Designing a minibinder for a peptidase M15A domain protein

The target is a peptidase M15A C-terminal domain-containing protein.

Target sequence: MYDKRLRSYRPKWFKTWELVSKAAYQARGEKAMLGMDARLLITIDELRTLLSEIDLKKAALICNNWKAGGSRGYSGLRLASDKYFTPFSAHGRGQAVDLISNHYTAQELRDLIIKHKDRFPYLTRMEEGVSWLHLDVFNLPEDAPENAILLFTKSGETHYA

Starting binder: MKNMTPEEREAYLRAMYELSDKILEKNKEKHKDEDNTSEKEDMEQFLSSMRSAFPGYDFSKFL

Computed backbone of the complex, before any changes:
Amino acid sequence: MYDKRLRSYRPKWFKTWELVSKAAYQARGEKAMLGMDARLLITIDELRTLLSEIDLKKAALICNNWKAGGSRGYSGLRLASDKYFTPFSAHGRGQAVDLISNHYTAQELRDLIIKHKDRFPYLTRMEEGVSWLHLDVFNLPEDAPENAILLFTKSGETHYA
Amino acid sequence: MKNMTPEEREAYLRAMYELSDKILEKNKEKHKDEDNTSEKEDMEQFLSSMRSAFPGYDFSKFL
């Protein structure tokens, strides 16, 4: 089935400055969003929608908050000049975000995503064992199980869910 | 189909770590007047970025 959203997608729940670095927004304004992978944008928007269905008052997710004066500036798209940029990181490709919630732990969010896995057809990887929810749509190896999500940890352990 | 030896894989990942650390130090200097983050915070974010690039490896061994 062809998903027309993969050619262009505008998030319902996230503003551009919440998903890109300050440098990216200063360079391109609202067009900085074009550097974000549609599969990622669909994924995070669906998570926010799922949380709203469960409890609208607890549904907010935070990626960046630099525009509001907060300390999170590199949790979405990173340019090569941004502080935490590394080669090959999914953040540099607009394929990753690091999310927090004031109402759910990162592990509660991971568990919720896995429970509702059929709602997240484009999500391919999550980091375990950190206090933020890292999500990305980075390609899996060809031999990955169908519809699998790669879970990886600080210690280098990996498994599929 | 040729696979890396463990020694070849370690050498490659060390090279990628060293390159990325050099980039981090350059970019930290560029942003030093804009951000108020600790060295510990910066290292935690750096290691997370390395894991995002190369899952399945513990980069803390290169510290």

None of these binders has been made or tested, and all structures and binding effects are computed predictions.

The first mutant changes binder leucine 19 to lysine, leucine 24 to alanine, asparagine 27 to leucine and aspartate 35 to proline. The leucines graze the target's loop around Lys83 to Pro87, Asn27 hydrogen-bonds to its backbone at Ala80 and Asp82, and Asp35 forms a salt bridge with its Lys83. Is association less stable than with the template, the best design so far? Yes, it is predicted to be far less stable. No reliable pose emerges. Removing two polar anchors may be responsible, though the four changes cannot be separated.

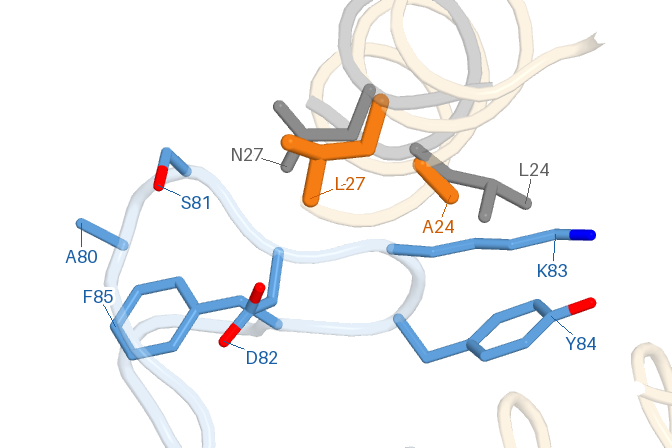
Asparagine 27 to leucine and leucine 24 to alanine near target Ala80 to Phe85, with old side chains gray, new ones orange and target residues blue. The close-ups each come from a single predicted structure, whose polar contacts are dashed; only those that persist from model to model count as bonds in the text.

Binder Ala53, in the second helix, rests against target Phe88. Which way does changing alanine 53 to leucine shift affinity? Downward, the prediction says. Leu53 finds no steady contact, the binder shifts, and its Lys28, Thr37 and Asp42 lose interactions with target Lys83. The larger side chain probably does not fit here.

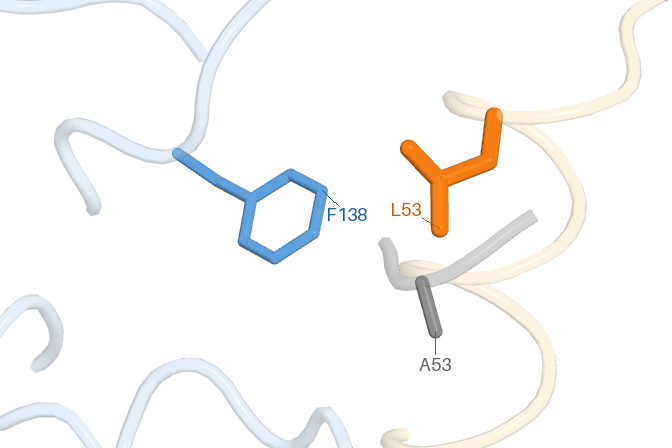
Alanine 53 to leucine with target Phe138, the old binder overlaid on the new pose.

Binder Lys30, in the first helix, only brushes target Ser81. Would changing lysine 30 to arginine make binding weaker or stronger? Stronger, by prediction, and this mutant becomes the template. Arg30 settles against Ser81, although binder Ser49 loses a hydrogen bond to target Thr86. Arginine's broad, flat tip may reach this loop better than lysine's does.

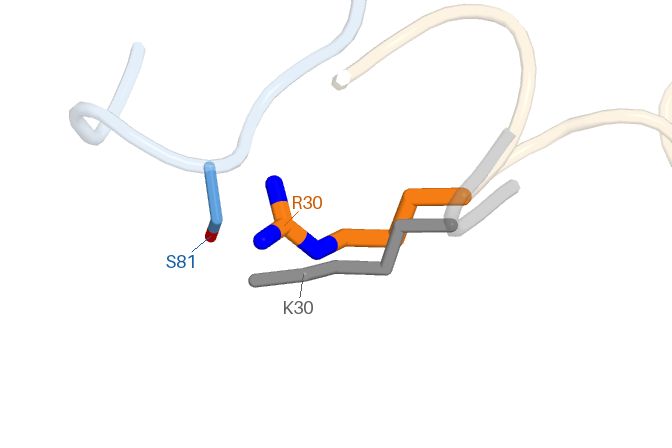
Lysine 30 to arginine beside target Ser81.

Now change aspartate 42 to serine, glutamate 44 to glutamine, arginine 51 to tyrosine and proline 55 to isoleucine. On the target, Asp42 bonds to Lys83 and Tyr84, Glu44 grazes Trp132, Arg51 pairs with Glu127, and Pro55 lies on Phe152. Does this destabilize association? Yes, greatly, in the prediction. The mutant has no dependable pose. Two salt bridges are removed at once, but no single change can be blamed.

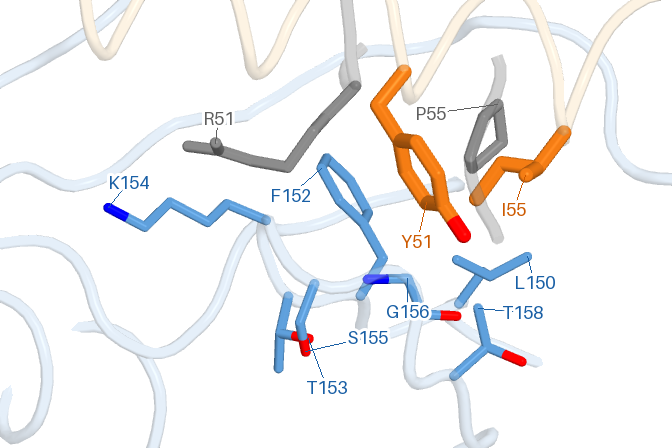
Arginine 51 to tyrosine and proline 55 to isoleucine near target Leu150 and Phe152 to Gly156.

Binder Leu24 touches target Tyr84, His31 hydrogen-bonds to target Tyr74 and the Ser81 backbone, and Phe54 lies against target Phe88. Where does affinity go on changing leucine 24 to phenylalanine, histidine 31 to asparagine and phenylalanine 54 to tyrosine? Predicted affinity drops steeply, and the binder cannot be placed with confidence. The shorter asparagine might miss histidine's partners, or tyrosine's hydroxyl might suit its surroundings poorly.

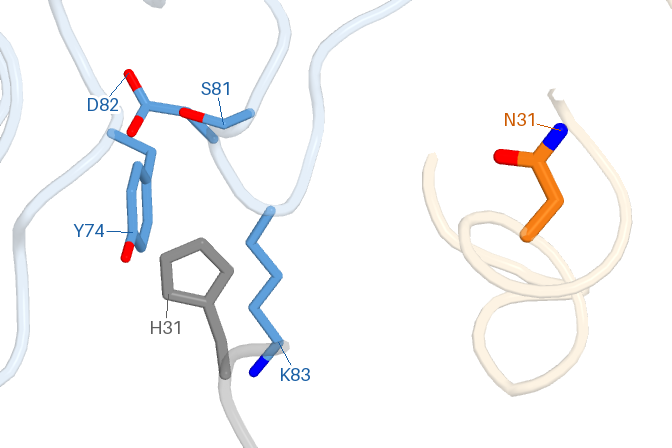
Histidine 31 to asparagine near target Tyr74 and Ser81 to Lys83, overlaid on the template's pose.

Another mutant combines leucine 24 to phenylalanine with threonine 5 to serine, glutamate 39 to aspartate and tyrosine 57 to phenylalanine. Leu24 touches target Tyr84, Tyr57 skims target Gly156, and the other two make no steady contact. Does it bind more weakly or more strongly? It is expected to bind more strongly, and all four changes enter the template. Phe24 covers target Lys83 as well as Tyr84, and binder Ser49 regains its bond to target Thr86. The wider ring is a plausible contributor, though it is not tested alone. Evidently Phe24 does not doom the previous mutant by itself.

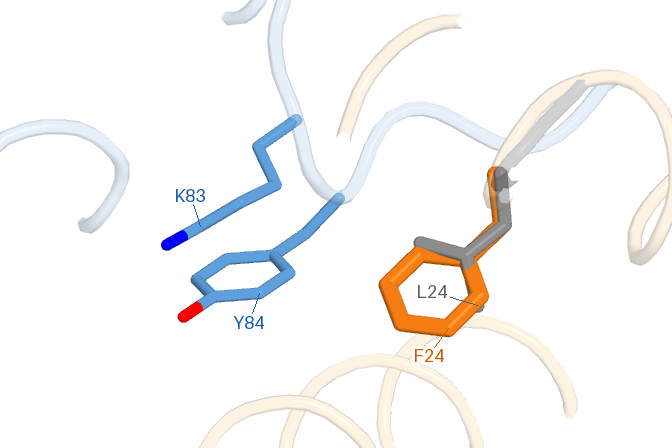
Leucine 24 to phenylalanine beside target Lys83 and Tyr84.

Binder Asp35 pairs with target Lys83, Ser48 hydrogen-bonds to target Glu127, and Pro55 sits on target Leu150 and Phe152. Is the complex less stable after changing aspartate 35 to serine, serine 48 to aspartate and proline 55 to glycine? Yes, the computed loss is large, with no trustworthy pose. Possible causes include the missing salt bridge, an acid facing Glu127 and a floppier binder loop.

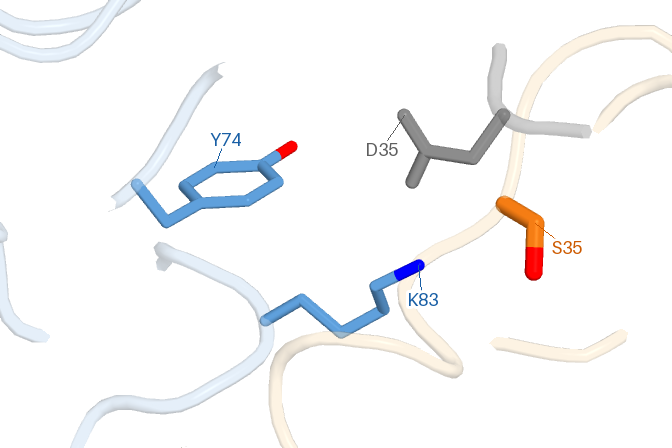
Aspartate 35 to serine near target Tyr74 and Lys83, overlaid on the template's pose.

Consider arginine 30 to glutamine, glutamate 44 to leucine, arginine 51 to histidine and aspartate 58 to alanine. The old residues meet the target at Ser81, Trp132, Glu127 and Ser155, respectively. In which direction does affinity move? Far downward, according to the prediction. No convincing pose remains to explain why, though giving up the earlier gain from Arg30 may contribute.

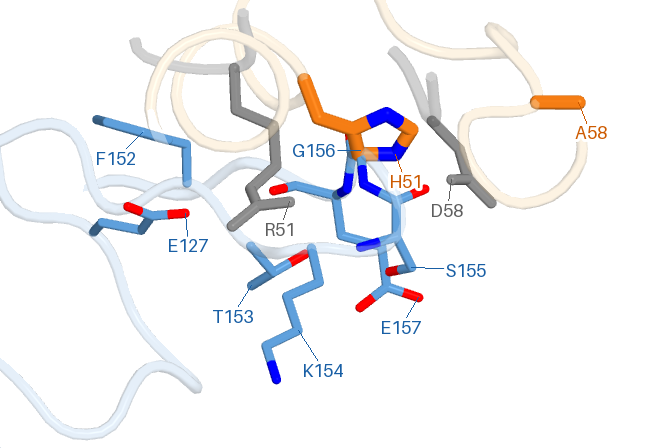
Arginine 51 to histidine and aspartate 58 to alanine near target Glu127 and Phe152 to Glu157, overlaid on the template's pose.

Take arginine 30 to lysine, arginine 51 to aspartate, proline 55 to tyrosine and phenylalanine 57 to methionine. On the target, Arg30 bonds to Ser81, Arg51 pairs with Glu127, Pro55 covers Leu150 and Phe152, and Phe57 skims Gly156. Weaker or stronger than the template? Much weaker, as modelled. Lys30 loses the hydrogen bond and Asp51 the salt bridge, while Tyr55 reaches target Arg125, Phe138 and Asn139. Those new contacts apparently cannot offset a weaker hold on Ser81 and an acid near Glu127.

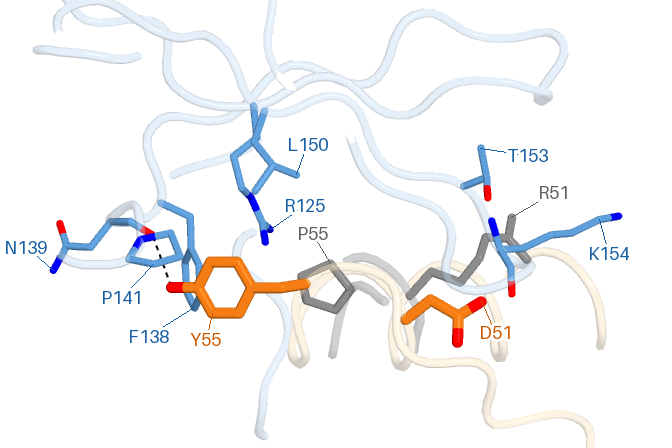
Proline 55 to tyrosine and arginine 51 to aspartate among target Arg125, Phe138, Asn139, Leu150 and Lys154.

Binder Gln45, in the second helix, touches target Tyr84 and Trp132. Does changing glutamine 45 to valine make association less stable? No, predicted stability is about the same, and the template stays. Val45 keeps the Tyr84 contact and loses Trp132, suggesting that glutamine's length and polar tip add little here.

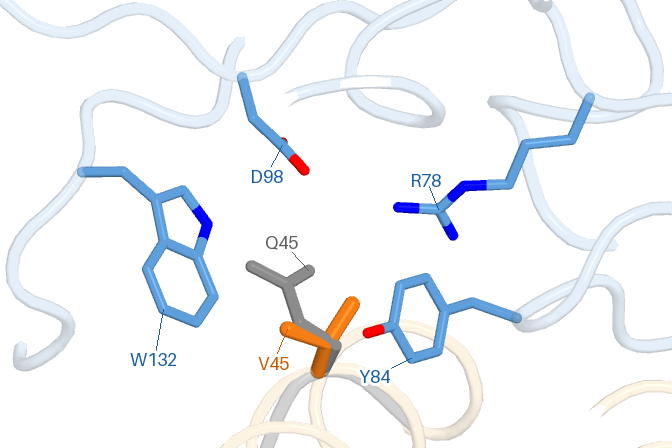
Glutamine 45 to valine near target Tyr84 and Trp132.

Binder Ser20 rests on target Thr86, His31 bonds to target Tyr74 and Ser81, and Pro55 lies on target Leu150 and Phe152. How does affinity respond to serine 20 to alanine, histidine 31 to asparagine and proline 55 to glycine? It is predicted to fall sharply, leaving the pose uncertain. Asn31 and Gly55 have each appeared in another poor mutant, which casts suspicion on both without isolating either.

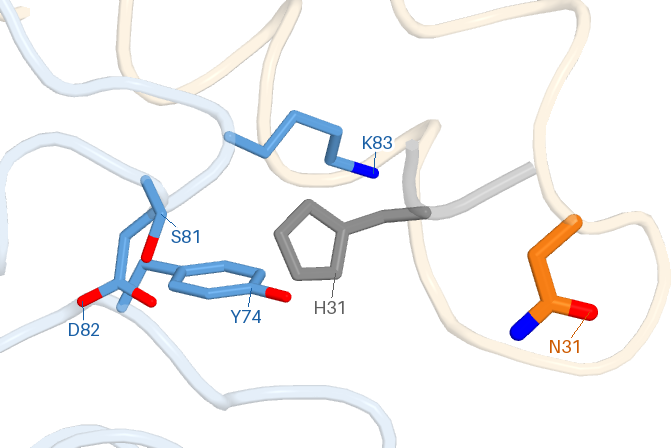
Histidine 31 to asparagine near target Tyr74, Ser81 and Lys83, overlaid on the template's pose.

Next come aspartate 21 to leucine, alanine 53 to glycine and aspartate 58 to glutamate. Asp21 has no steady target partner, Ala53 touches target Phe88, and Asp58 touches target Ser155. Would this mutant bind more weakly or more strongly? More strongly, the prediction says, so it becomes the template. Leu21 makes no steady contact either, Glu58 stays on Ser155, and Gly53 just brushes target Phe88 and Ser89. Binder Ser49 gains a hydrogen bond from its backbone to target Thr86. Less bulk at 53 may let the helix sit closer, consistent with the leucine result, but the credit belongs to the group.

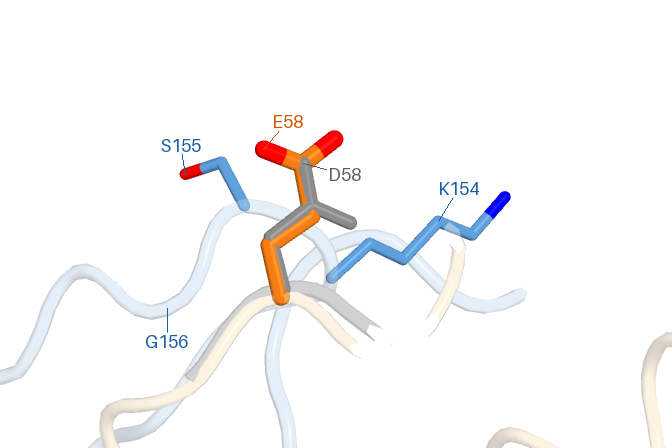
Aspartate 58 to glutamate beside target Lys154, Ser155 and Gly156.

Binder Ser49 hydrogen-bonds to target Tyr84 and Thr86, Met50 touches Thr86, Phe54 lies on target Phe88, and Tyr12 grazes that same ring. Is association destabilized by tyrosine 12 to lysine, serine 49 to threonine, methionine 50 to isoleucine and phenylalanine 54 to leucine? Yes, severely, as computed. Leu54 still meets Phe88, but Thr49 trades its hydrogen bonds for one to target Arg78, Ile50 hardly reaches Thr86, and binder Ser52 loses its bonds to target Ser89 and Ala90. Two branched side chains may unseat this stretch of helix.

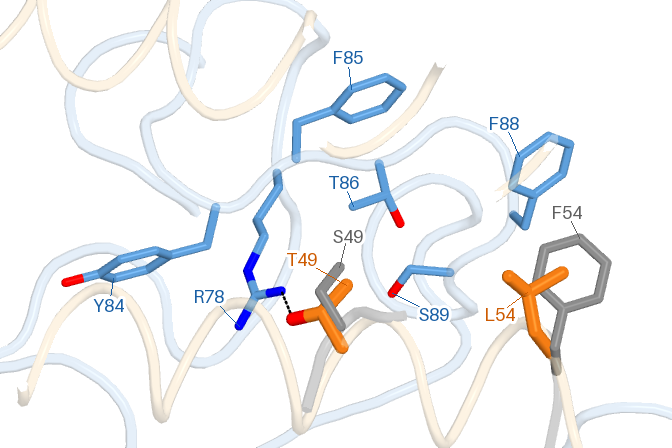
Serine 49 to threonine and phenylalanine 54 to leucine near target Arg78, Tyr84, Thr86 and Phe88.

Binder Asp42 makes a salt bridge with target Lys83 and a hydrogen bond with target Tyr84. Which way does aspartate 42 to phenylalanine move affinity? Steeply downward, by prediction. The ring touches both residues but can make neither bond, and binder Ser49 and Met50 lose contacts along the same target loop. This spot seems to need charge and hydrogen bonding more than hydrophobic surface.

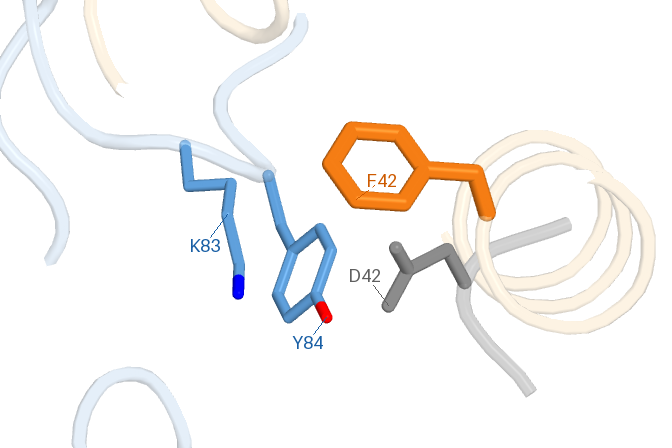
Aspartate 42 to phenylalanine beside target Lys83 and Tyr84.

Binder Ser49 bonds to the target's Tyr84 backbone and Thr86. Would serine 49 to tyrosine weaken or strengthen binding? It is predicted to weaken it greatly. Tyr49 bonds to target Arg78 and leans on Tyr84, but the original hydrogen bonds vanish, as does binder Ser52's bond to target Ser89. As in the threonine mutant, reaching Arg78 seems a poor substitute for a small residue fitting snugly against the loop.

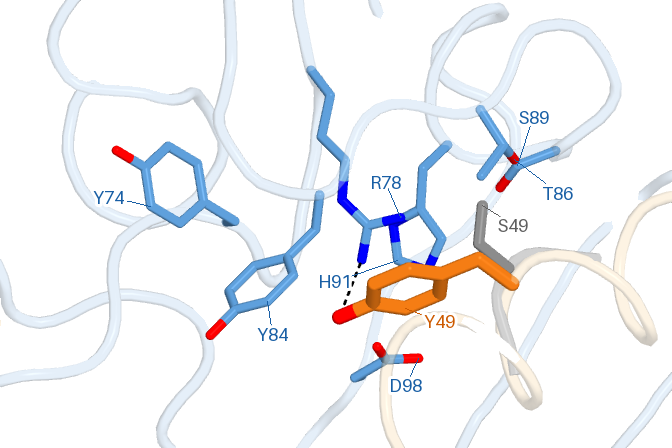
Serine 49 to tyrosine among target Arg78, Tyr84, Thr86 and Ser89.

Binder Arg51 pairs with target Glu127 and lies along target Phe152 and Lys154. Does arginine 51 to alanine make association less stable? No, computed stability is roughly unchanged, and the template is kept. Ala51 still touches Phe152 and Lys154, and binder Glu44 forms a new salt bridge with Lys154, while binder Ser49 and Ser52 lose some hydrogen bonds. The Glu127 pairing appears dispensable, so its loss alone is unlikely to explain the earlier setbacks involving position 51.

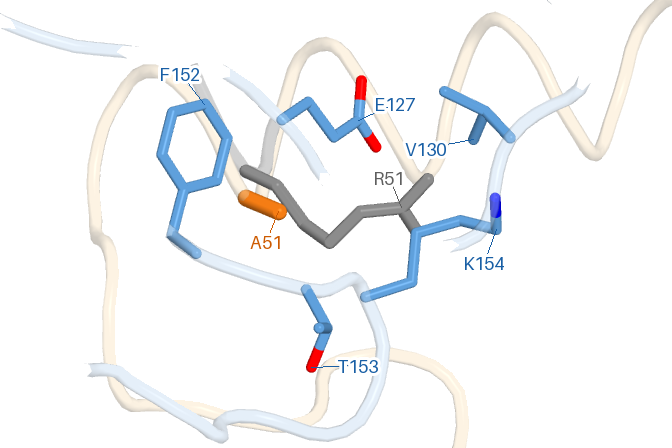
Arginine 51 to alanine near target Glu127, Phe152 and Lys154.

Binder Ser48 hydrogen-bonds to target Glu127 and touches target Trp132. In which direction does serine 48 to lysine shift affinity? Downward, as modelled. Lys48 forms a salt bridge with target Asp98 and bonds to target His91 and His134, but it also approaches the positive target Arg78. Repulsion and the cost of burying a charge probably outweigh the new bonds.

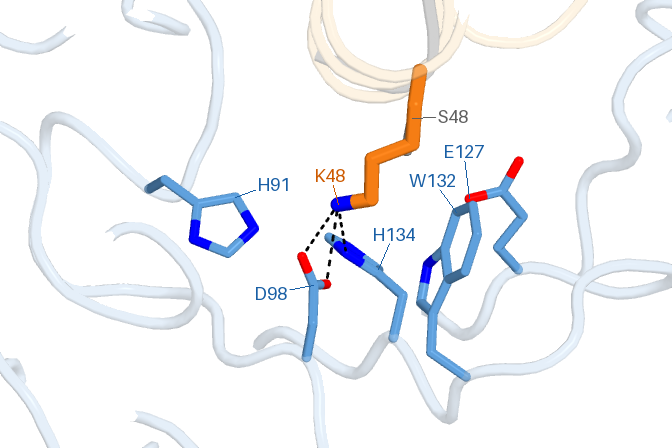
Serine 48 to lysine among target His91, Asp98, Glu127, Trp132 and His134.

Binder Phe54, just past the second helix, lies against target Phe88. Is binding weaker or stronger after changing phenylalanine 54 to isoleucine? Weaker, in the prediction. Ile54 has no steady contact, and neighboring binder Pro55 slips off target Leu150. Isoleucine is hydrophobic too, but it probably lacks the reach and flat face that suit Phe88.

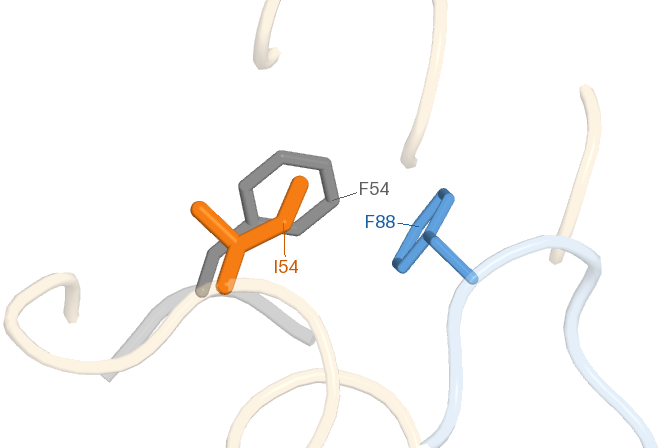
Phenylalanine 54 to isoleucine beside target Phe88.

Binder Phe24 rests on target Tyr84, Phe46 rests on target Thr86, and Arg51 pairs with target Glu127. Do phenylalanine 24 to methionine, phenylalanine 46 to isoleucine and arginine 51 to leucine destabilize the complex? Yes, the predicted loss is large, and no credible pose is found. Since position 51 tolerates alanine, suspicion falls on the two lost rings, which may also support the binder's fold, although leucine could bring problems of its own.

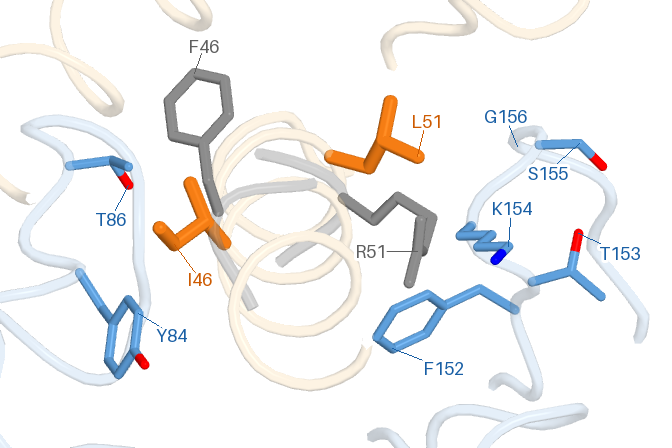
Arginine 51 to leucine and phenylalanine 46 to isoleucine near target Tyr84, Thr86, Phe152 and Lys154, overlaid on the template's pose.

The best design overall is the current template, predicted to bind far better than the starting binder and with a confidently modelled interface. It carries Ser5, Leu21, Phe24, Arg30, Asp39, Gly53, Phe57 and Glu58.

Final binder: MKNMSPEEREAYLRAMYELSLKIFEKNKERHKDEDNTSDKEDMEQFLSSMRSGFPGFEFSKFL

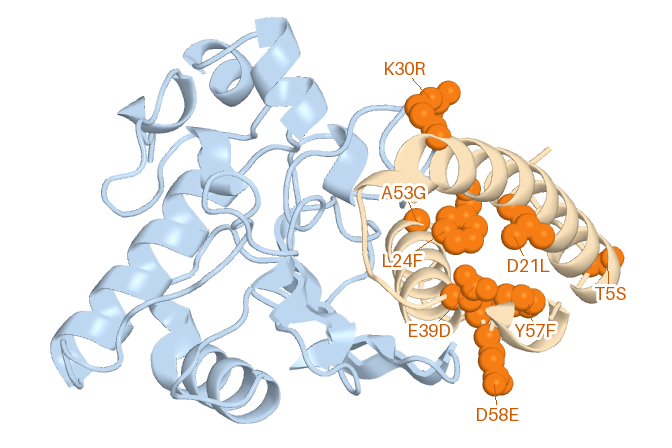
The final complex, with the target pale blue, the binder pale orange and side chains that differ from the start as orange spheres.

The predictions favor a binder that grips the target's loop from Ala80 to Ser89. Single changes give the clearest guidance: arginine at binder position 30 against Ser81, aspartate at 42 for Lys83 and Tyr84, a small hydrogen-bonding serine at 49 beside Thr86, and phenylalanine at 54 against Phe88. They also favor serine at 48, facing target Glu127, and very little bulk at 53. Evidence from combined changes is less certain, but supports keeping the binder's polar Asn27, His31 and Asp35, its aromatic Phe24 and Phe46, and its Pro55 on target Leu150 and Phe152.

Binder positions 45 and 51 look more forgiving, accepting valine and alanine respectively. The predictions argue against bulky residues at 49 and 53, a hydrophobic ring at 42, isoleucine at 54, and a lysine at 48 that comes near target Arg78. On this target, new contacts seldom appear to repay a disturbed fit along the loop.